# Mutating a minibinder against ribonuclease P protein

The target is the protein component of ribonuclease P from Bacteroidia.

Target sequence: MIQIRHTFPPEERLKGVREISGLFTAGQSFLVYPVKVVWMLTDSHQTVPVRAAFSVSKKNFKKAVHRNLLKRRMKEAYRLQKHQLVMAAGEKKMICMFVYIAKEELPYPVIEKSLITATSRLGRNLKQATLK

Starting binder sequence: GEKEKEVKKLLKQLIINLEKQIKELEKDGIKNPKEKIIDYFKESKFKGEVIIDLVVDDEEEREKLYKIFNKELDKVYEKFQ

This is the structural model for those sequences.
Amino acid sequence: MIQIRHTFPPEERLKGVREISGLFTAGQSFLVYPVKVVWMLTDSHQTVPVRAAFSVSKKNFKKAVHRNLLKRRMKEAYRLQKHQLVMAAGEKKMICMFVYIAKEELPYPVIEKSLITATSRLGRNLKQATLK
Amino acid sequence: GEKEKEVKKLLKQLIINLEKQIKELEKDGIKNPKEKIIDYFKESKFKGEVIIDLVVDDEEEREKLYKIFNKELDKVYEKFQ
Repeated sequence: MIQIRHTFPPEERLKGVREISGLFTAGQSFLVYPVKVVWMLTDSHQTVPVRAAFSVSKKNFKKAVHRNLLKRRMKEAYRLQKHQLVMAAGEKKMICMFVYIAKEELPYPVIEKSLITATSRLGRNLKQATLK
Repeated sequence: GEKEKEVKKLLKQLIINLEKQIKELEKDGIKNPKEKIIDYFKESKFKGEVIIDLVVDDEEEREKLYKIFNKELDKVYEKFQ
């Protein structure tokens, strides 16, 4: 029996300034409220199929405590769903970011549903992306 | 640090690009460009704030950068008025 691990280790975290800037200039985006997703294929030398970043709009949440709570909720939901992306990737590599854009602090089940739908859609996008 | 310097350069580029977008819109002679200009500001603000949030680890540094960046955006908005 294969046991799925739900960690989010450093090698799966997207932190590079150039890569994040690249997502804004060349990435594709979609919305699964309350989360906006931006993604692109990459030919980086990353050892994992997907690197992800998580952000919360400063405009909507002035206090760091609230932003950090929402980031933690998104990361938790992602950890439980990321296996879909790993399975979909094959030899492809992706970077992505998840940005919380709602004006209110929504319950975890709502955020979780958003992440489930978003990762499913990312998986389909990853399979459909051409290698040519 | 080095990451902070890189972020500052990107934020400056966002401001420069925003100013270019507005000037190009005015040059094209589009009547009533207000809605597009507002959208350009919203997009630039979003990108800059996300870059700060993702790249800068220290919350105090983030707050400083948010203030600087939003001040620069306000300066551009005032010129547009």

All structures here are predicted, and every effect on binding is a judgment computed from them, not a measurement.

## Trial 1: Y66->H

Q: What does Y66->H do in the binder's third helix?

A: Computed binding goes down. Y66 rests against target K58, whereas histidine finds no lasting partner. Binder D53 also loses its hydrogen bonds to target S55 and the V56 backbone, and its salt bridge to K71, so the cost may extend beyond the mutated site. The starting sequence remains the working design.

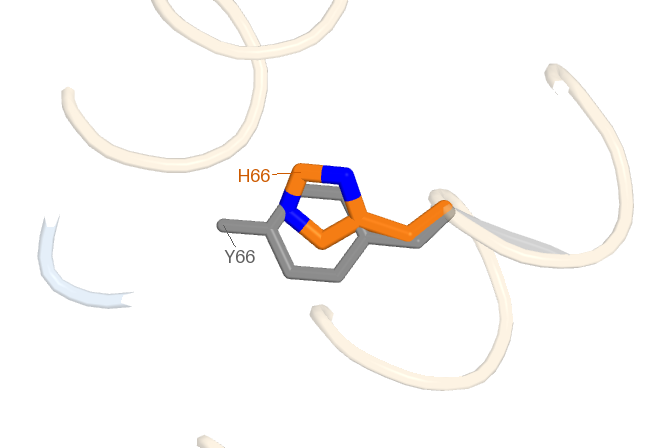
Y66->H, with the old binder overlaid on the new pose, the old side chain gray and the new one orange; target residues, blue in these close-ups, are too distant to appear. Here and below, any dashes link polar atoms that lie close in one sampled model; the discussion ignores those that don't recur across predictions.

## Trial 2: I51->L

Q: How does I51->L fare in the second helix?

A: The predicted effect is neutral. Leucine keeps isoleucine's contact with target F24 and also reaches I20, while binder F46 loses touch with F24. Either isomer seems to suit this nonpolar patch, and I51 stays.

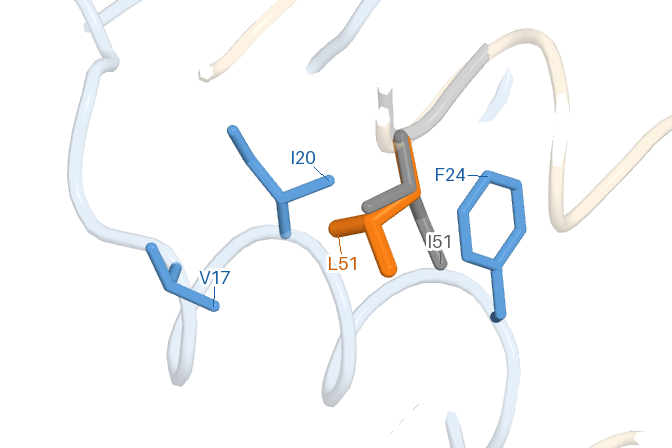
I51->L beside target V17, I20 and F24.

## Trial 3: Y66->F

Q: What happens when Y66->F removes the tyrosine's hydroxyl?

A: The design scores level with the working design. Phenylalanine lies against target K58 just as tyrosine does, suggesting that the six-membered ring matters and the hydroxyl is dispensable. Y66 is retained.

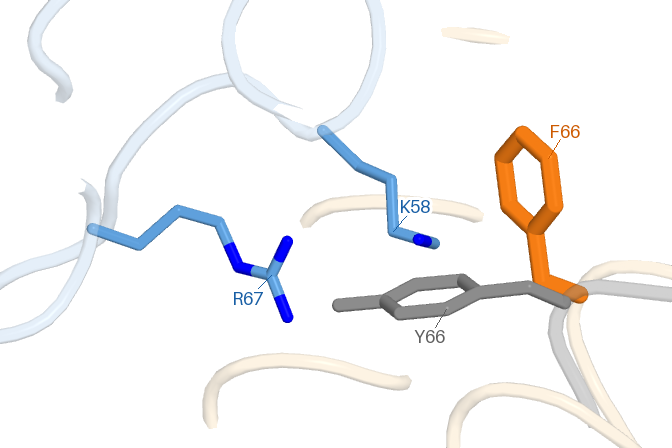
Y66->F with target K58 and R67.

## Trial 4: Y66->K

Q: How does the same position respond to Y66->K?

A: The modelled interface deteriorates. Lysine gives up target K58 and only grazes K59. Binder L54 gains contact with target M97, but binder R62 now sits near the like-charged K58, and D53 again loses its hydrogen bonds and salt bridge. Since histidine has the same effect on D53, losing the six-membered ring may matter more than adding charge. The mutation is dropped.

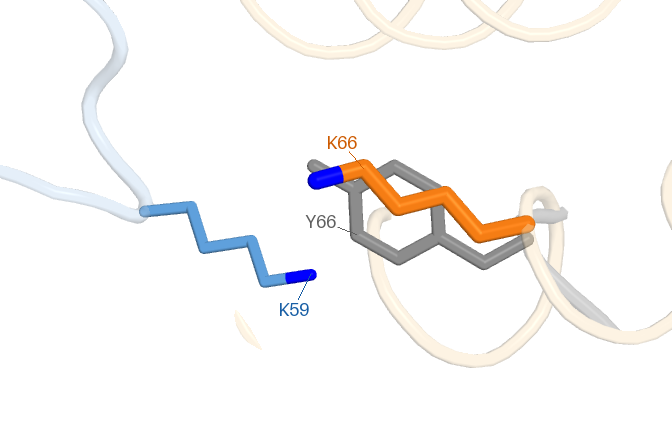
Y66->K near target K59, with the old binder overlaid on the new pose.

## Trial 5: E49->D

Q: What comes of shortening an acid in the second helix with E49->D?

A: Computed binding goes up. Glutamate brushes target K58 and K59, and aspartate brushes only K58. Both offer a negative charge near these lysines, and such faint contacts do not explain the gain. D49 enters the working design.

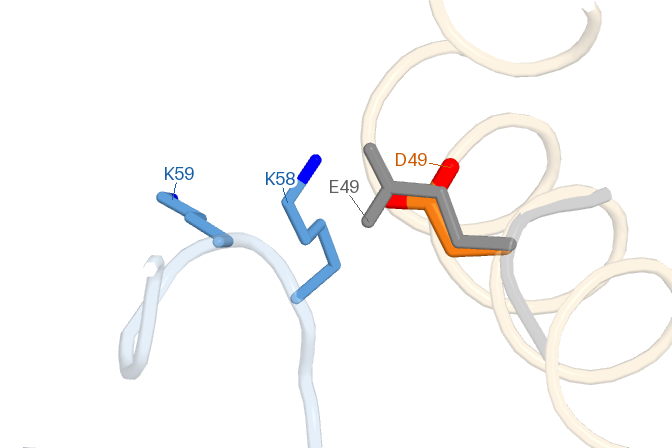
E49->D beside target K58 and K59.

## Trial 6: L10->E

Q: What does L10->E do in the first helix?

A: It is favored by the calculation. Like leucine, glutamate sits against target V17 and S21, but it also forms a hydrogen bond to S21. That bond probably outweighs the accompanying loosening of binder I51 from target F24. E10 joins D49 in the working design.

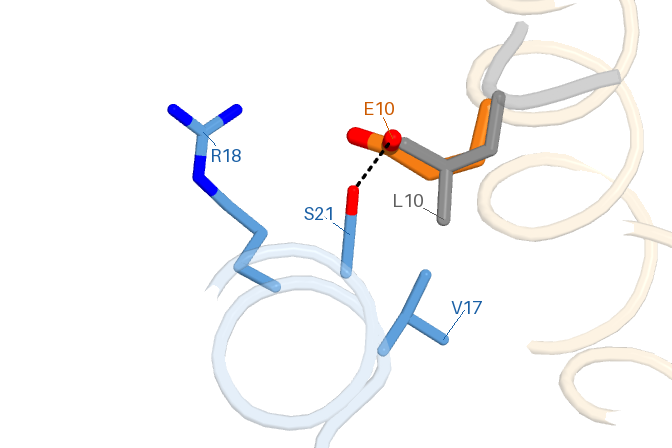
L10->E with target V17, R18 and S21.

## Trial 7: F46->A

Q: What follows when F46->A trims a side chain in the second helix?

A: The predicted effect is negative. Phenylalanine touches target F24, K36 and V99, while alanine makes no persistent contact. A methyl group is probably too short to reach this surface. F46 stays.

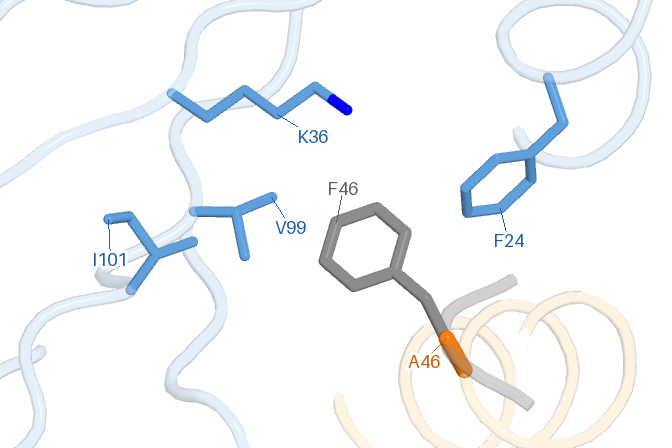
F46->A with target F24, K36, V99 and I101.

## Trial 8: D57->W

Q: How does D57->W fare in the loop between the second and third helices?

A: It scores below the working design. Aspartate forms a salt bridge with target K15, and tryptophan, despite its size, settles against nothing on the target. The lost charge pairing is the likely cost, and D57 is kept.

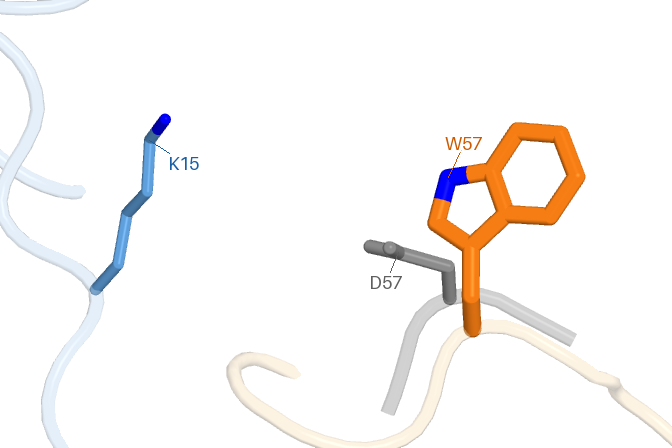
D57->W near target K15.

## Trial 9: I51->T

Q: What is the effect of I51->T in the second helix?

A: Computed binding goes down sharply. In the working design, I51 only skims target I20 and F24. Threonine holds no contact, and the binder adopts a different pose. Given that leucine is tolerated, the position seems to need a larger nonpolar side chain, although such light contacts hardly explain the size of the drop. I51 remains.

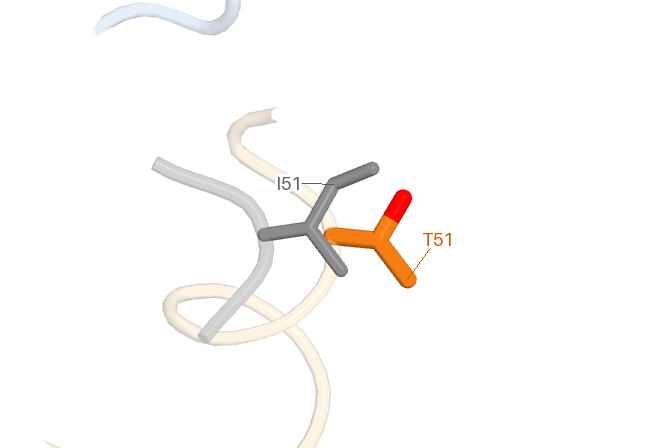
I51->T, with the old binder overlaid on the new pose and no target residue near enough to draw.

## Trial 10: V55->F

Q: What does V55->F do at the end of the second helix?

A: It is disfavored by the calculation. Valine touches target V17, while phenylalanine spreads across K15, G16, V17 and I20. Elsewhere, binder V50 gains target M97, I51 regains F24, and E59 pairs with K58. However, binder L54 loses target F54, and E59 loses A64. The ring may nudge its neighbors out of place, so that more contact makes a poorer fit. V55 is retained.

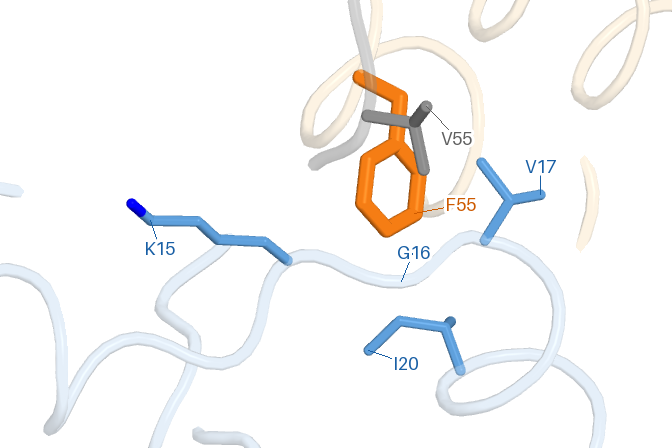
V55->F with target K15, G16, V17 and I20.

## Trial 11: K47->Y

Q: How does the second helix take K47->Y?

A: The modelled interface deteriorates. Lysine and tyrosine both lean on target F24, but with tyrosine present, binder F46 loses that contact. The new ring may crowd its neighbor, though the same loss carries no net penalty with I51->L, so the explanation is uncertain. K47 stays.

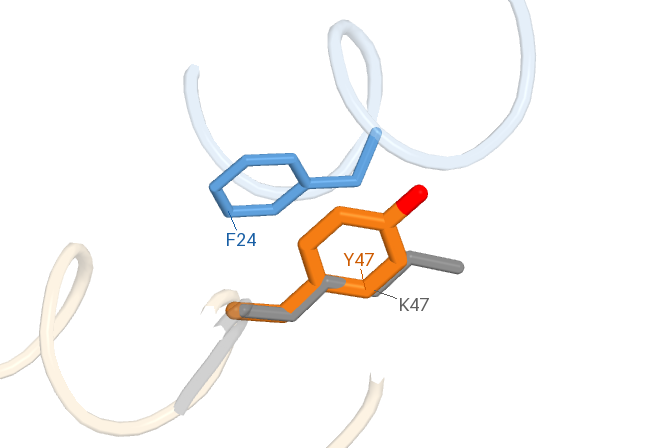
K47->Y beside target F24.

## Trial 12: L54->I

Q: What results from L54->I in the second helix?

A: The predicted effect is positive. Leucine nestles against target I20, A53, F54 and S55. Isoleucine lets go of F54, keeps the rest, and gains a hydrogen bond to target K15 through its backbone. Binder E63 also picks up a salt bridge with target R67. Branching closer to the backbone may seat the helix better for these polar contacts. The working design now carries E10, D49 and I54.

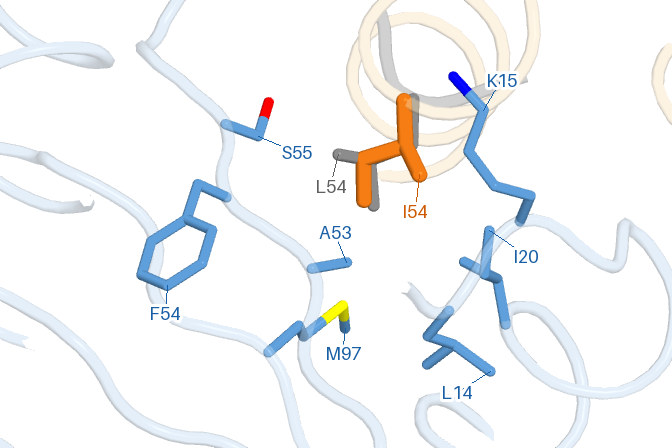
L54->I among target L14, K15, I20, A53, F54, S55 and M97.

## Trial 13: F46->E

Q: What happens when F46->E puts an acid in place of the ring?

A: Computed binding is essentially unchanged. The contacts with target F24 and V99 disappear, and glutamate just grazes K36. The ring is therefore not indispensable. Attraction to K36 might compensate in a way alanine cannot, although the two mutations are tested in different working designs. F46 is kept.

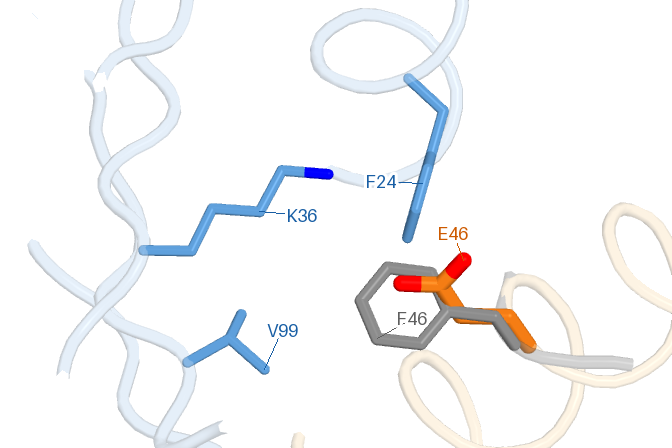
F46->E with target F24, K36 and V99.

## Trial 14: D57->A

Q: How does the loop respond to D57->A?

A: The design scores far below the working design. The salt bridge to target K15 is gone, alanine has no stable contact, and the pose changes. With both a bulky and a small replacement disfavored, the carboxylate appears to be what counts. D57 remains.

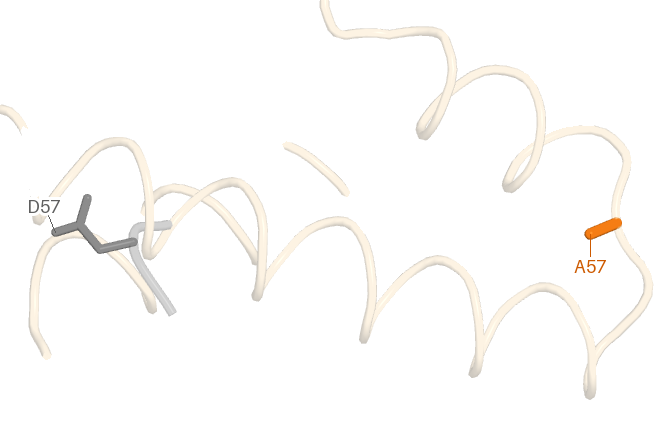
D57->A, with the old binder overlaid on the new pose and no target residue within drawing range.

## Trial 15: E6->L

Q: What does E6->L do in the first helix?

A: The calculation shows no real preference. Glutamate rests on target V17, and leucine meets it only lightly. Making this side chain nonpolar apparently adds no useful packing, so E6 stays.

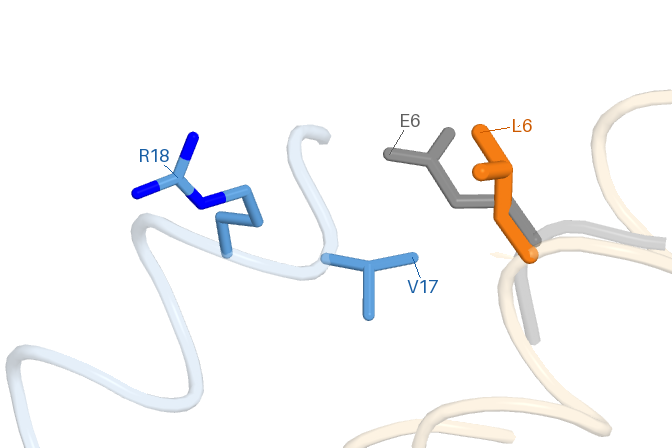
E6->L beside target V17 and R18.

## Trial 16: R62->Q

Q: What follows when R62->Q removes a charge from the third helix?

A: The predicted effect is strongly negative. Arginine sits close to target K71, a pairing expected to repel. Yet glutamine makes no lasting contact, and the binder takes a different pose. The contacts do not explain this, though arginine might help organize the binder's nearby acids. R62 is retained.

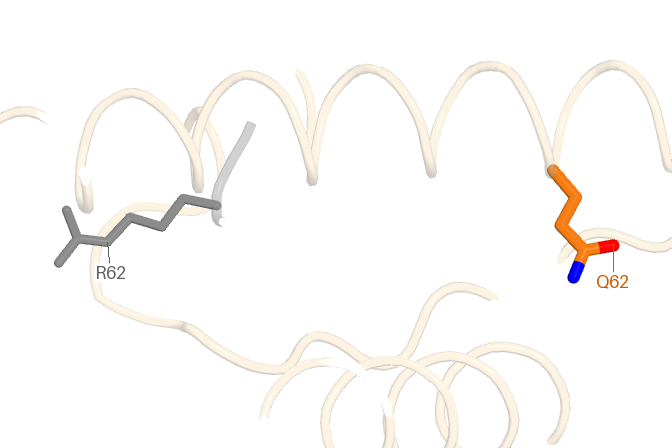
R62->Q, with the old binder overlaid on the new pose and no target residue close enough to show.

## Trial 17: N17->D

Q: How does N17->D fare in the binder's first helix?

A: Computed binding holds steady. Neither asparagine nor aspartate keeps contact with the target, so the added charge probably has no partner in reach. N17 stays.

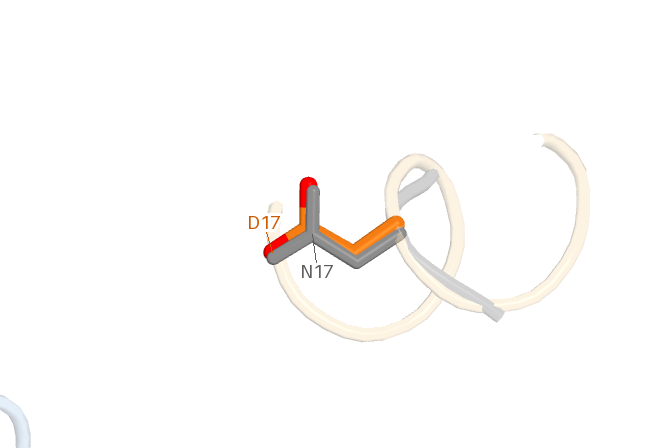
N17->D, with no target residue near enough to draw.

## Trial 18: D53->M

Q: What comes of D53->M in the second helix?

A: The modelled interface deteriorates severely. Aspartate lies against target S55, forms hydrogen bonds to it and to the V56 backbone, and makes a salt bridge with K71. Methionine keeps none of this, and the pose changes. The carboxylate likely anchors the helix in a way a nonpolar chain cannot. D53 is kept.

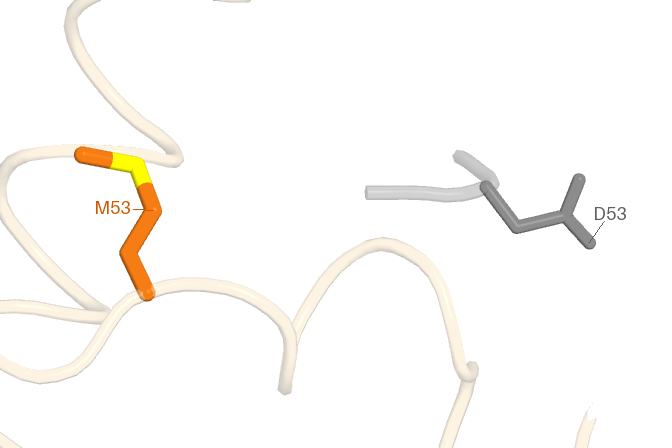
D53->M, with the old binder overlaid on the new pose and no target residue within drawing range.

## The resulting design

The best design combines E49->D, L10->E and L54->I. It scores far above the starting binder in the calculation, and its interface is predicted with confidence.

Final binder sequence: GEKEKEVKKELKQLIINLEKQIKELEKDGIKNPKEKIIDYFKESKFKGDVIIDIVVDDEEEREKLYKIFNKELDKVYEKFQ

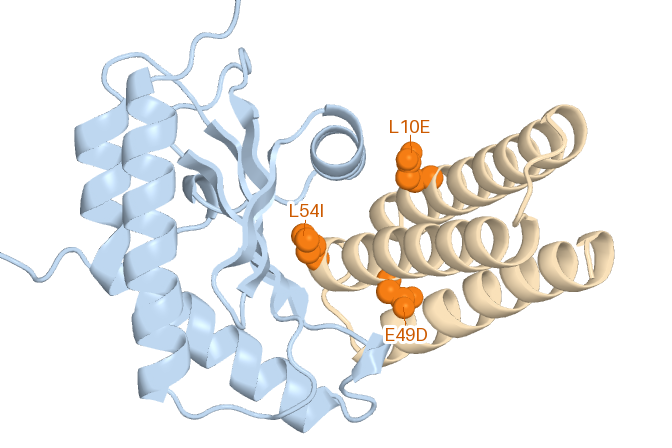
The whole final complex, with the target pale blue, the binder pale orange and the side chains that differ from the start as orange spheres.

## What this target wants from a binder

The predictions favor acids facing the target's basic residues. Binder D53 engages target S55, V56 and K71, and binder D57 pairs with K15. Aspartate is preferred to glutamate at binder position 49, beside target K58. Binder E59 and E63 add salt bridges to target R67, and E63 to K58, though neither is mutated here.

Around target V17, I20 and F24, the predictions favor well-fitted nonpolar side chains on the binder: isoleucine at 54, valine at 55, and isoleucine or leucine at 51. Glutamate at 10 adds a hydrogen bond to target S21. Position 66 suits tyrosine or phenylalanine against target K58, while 46 accepts phenylalanine or glutamate.

The calculations argue against replacing binder D53 or D57 with nonpolar residues, or swapping R62 for glutamine merely to relieve an apparent repulsion. They also disfavor the tested aromatic rings at 47 and 55, alanine at 46, threonine at 51, and histidine or lysine at 66.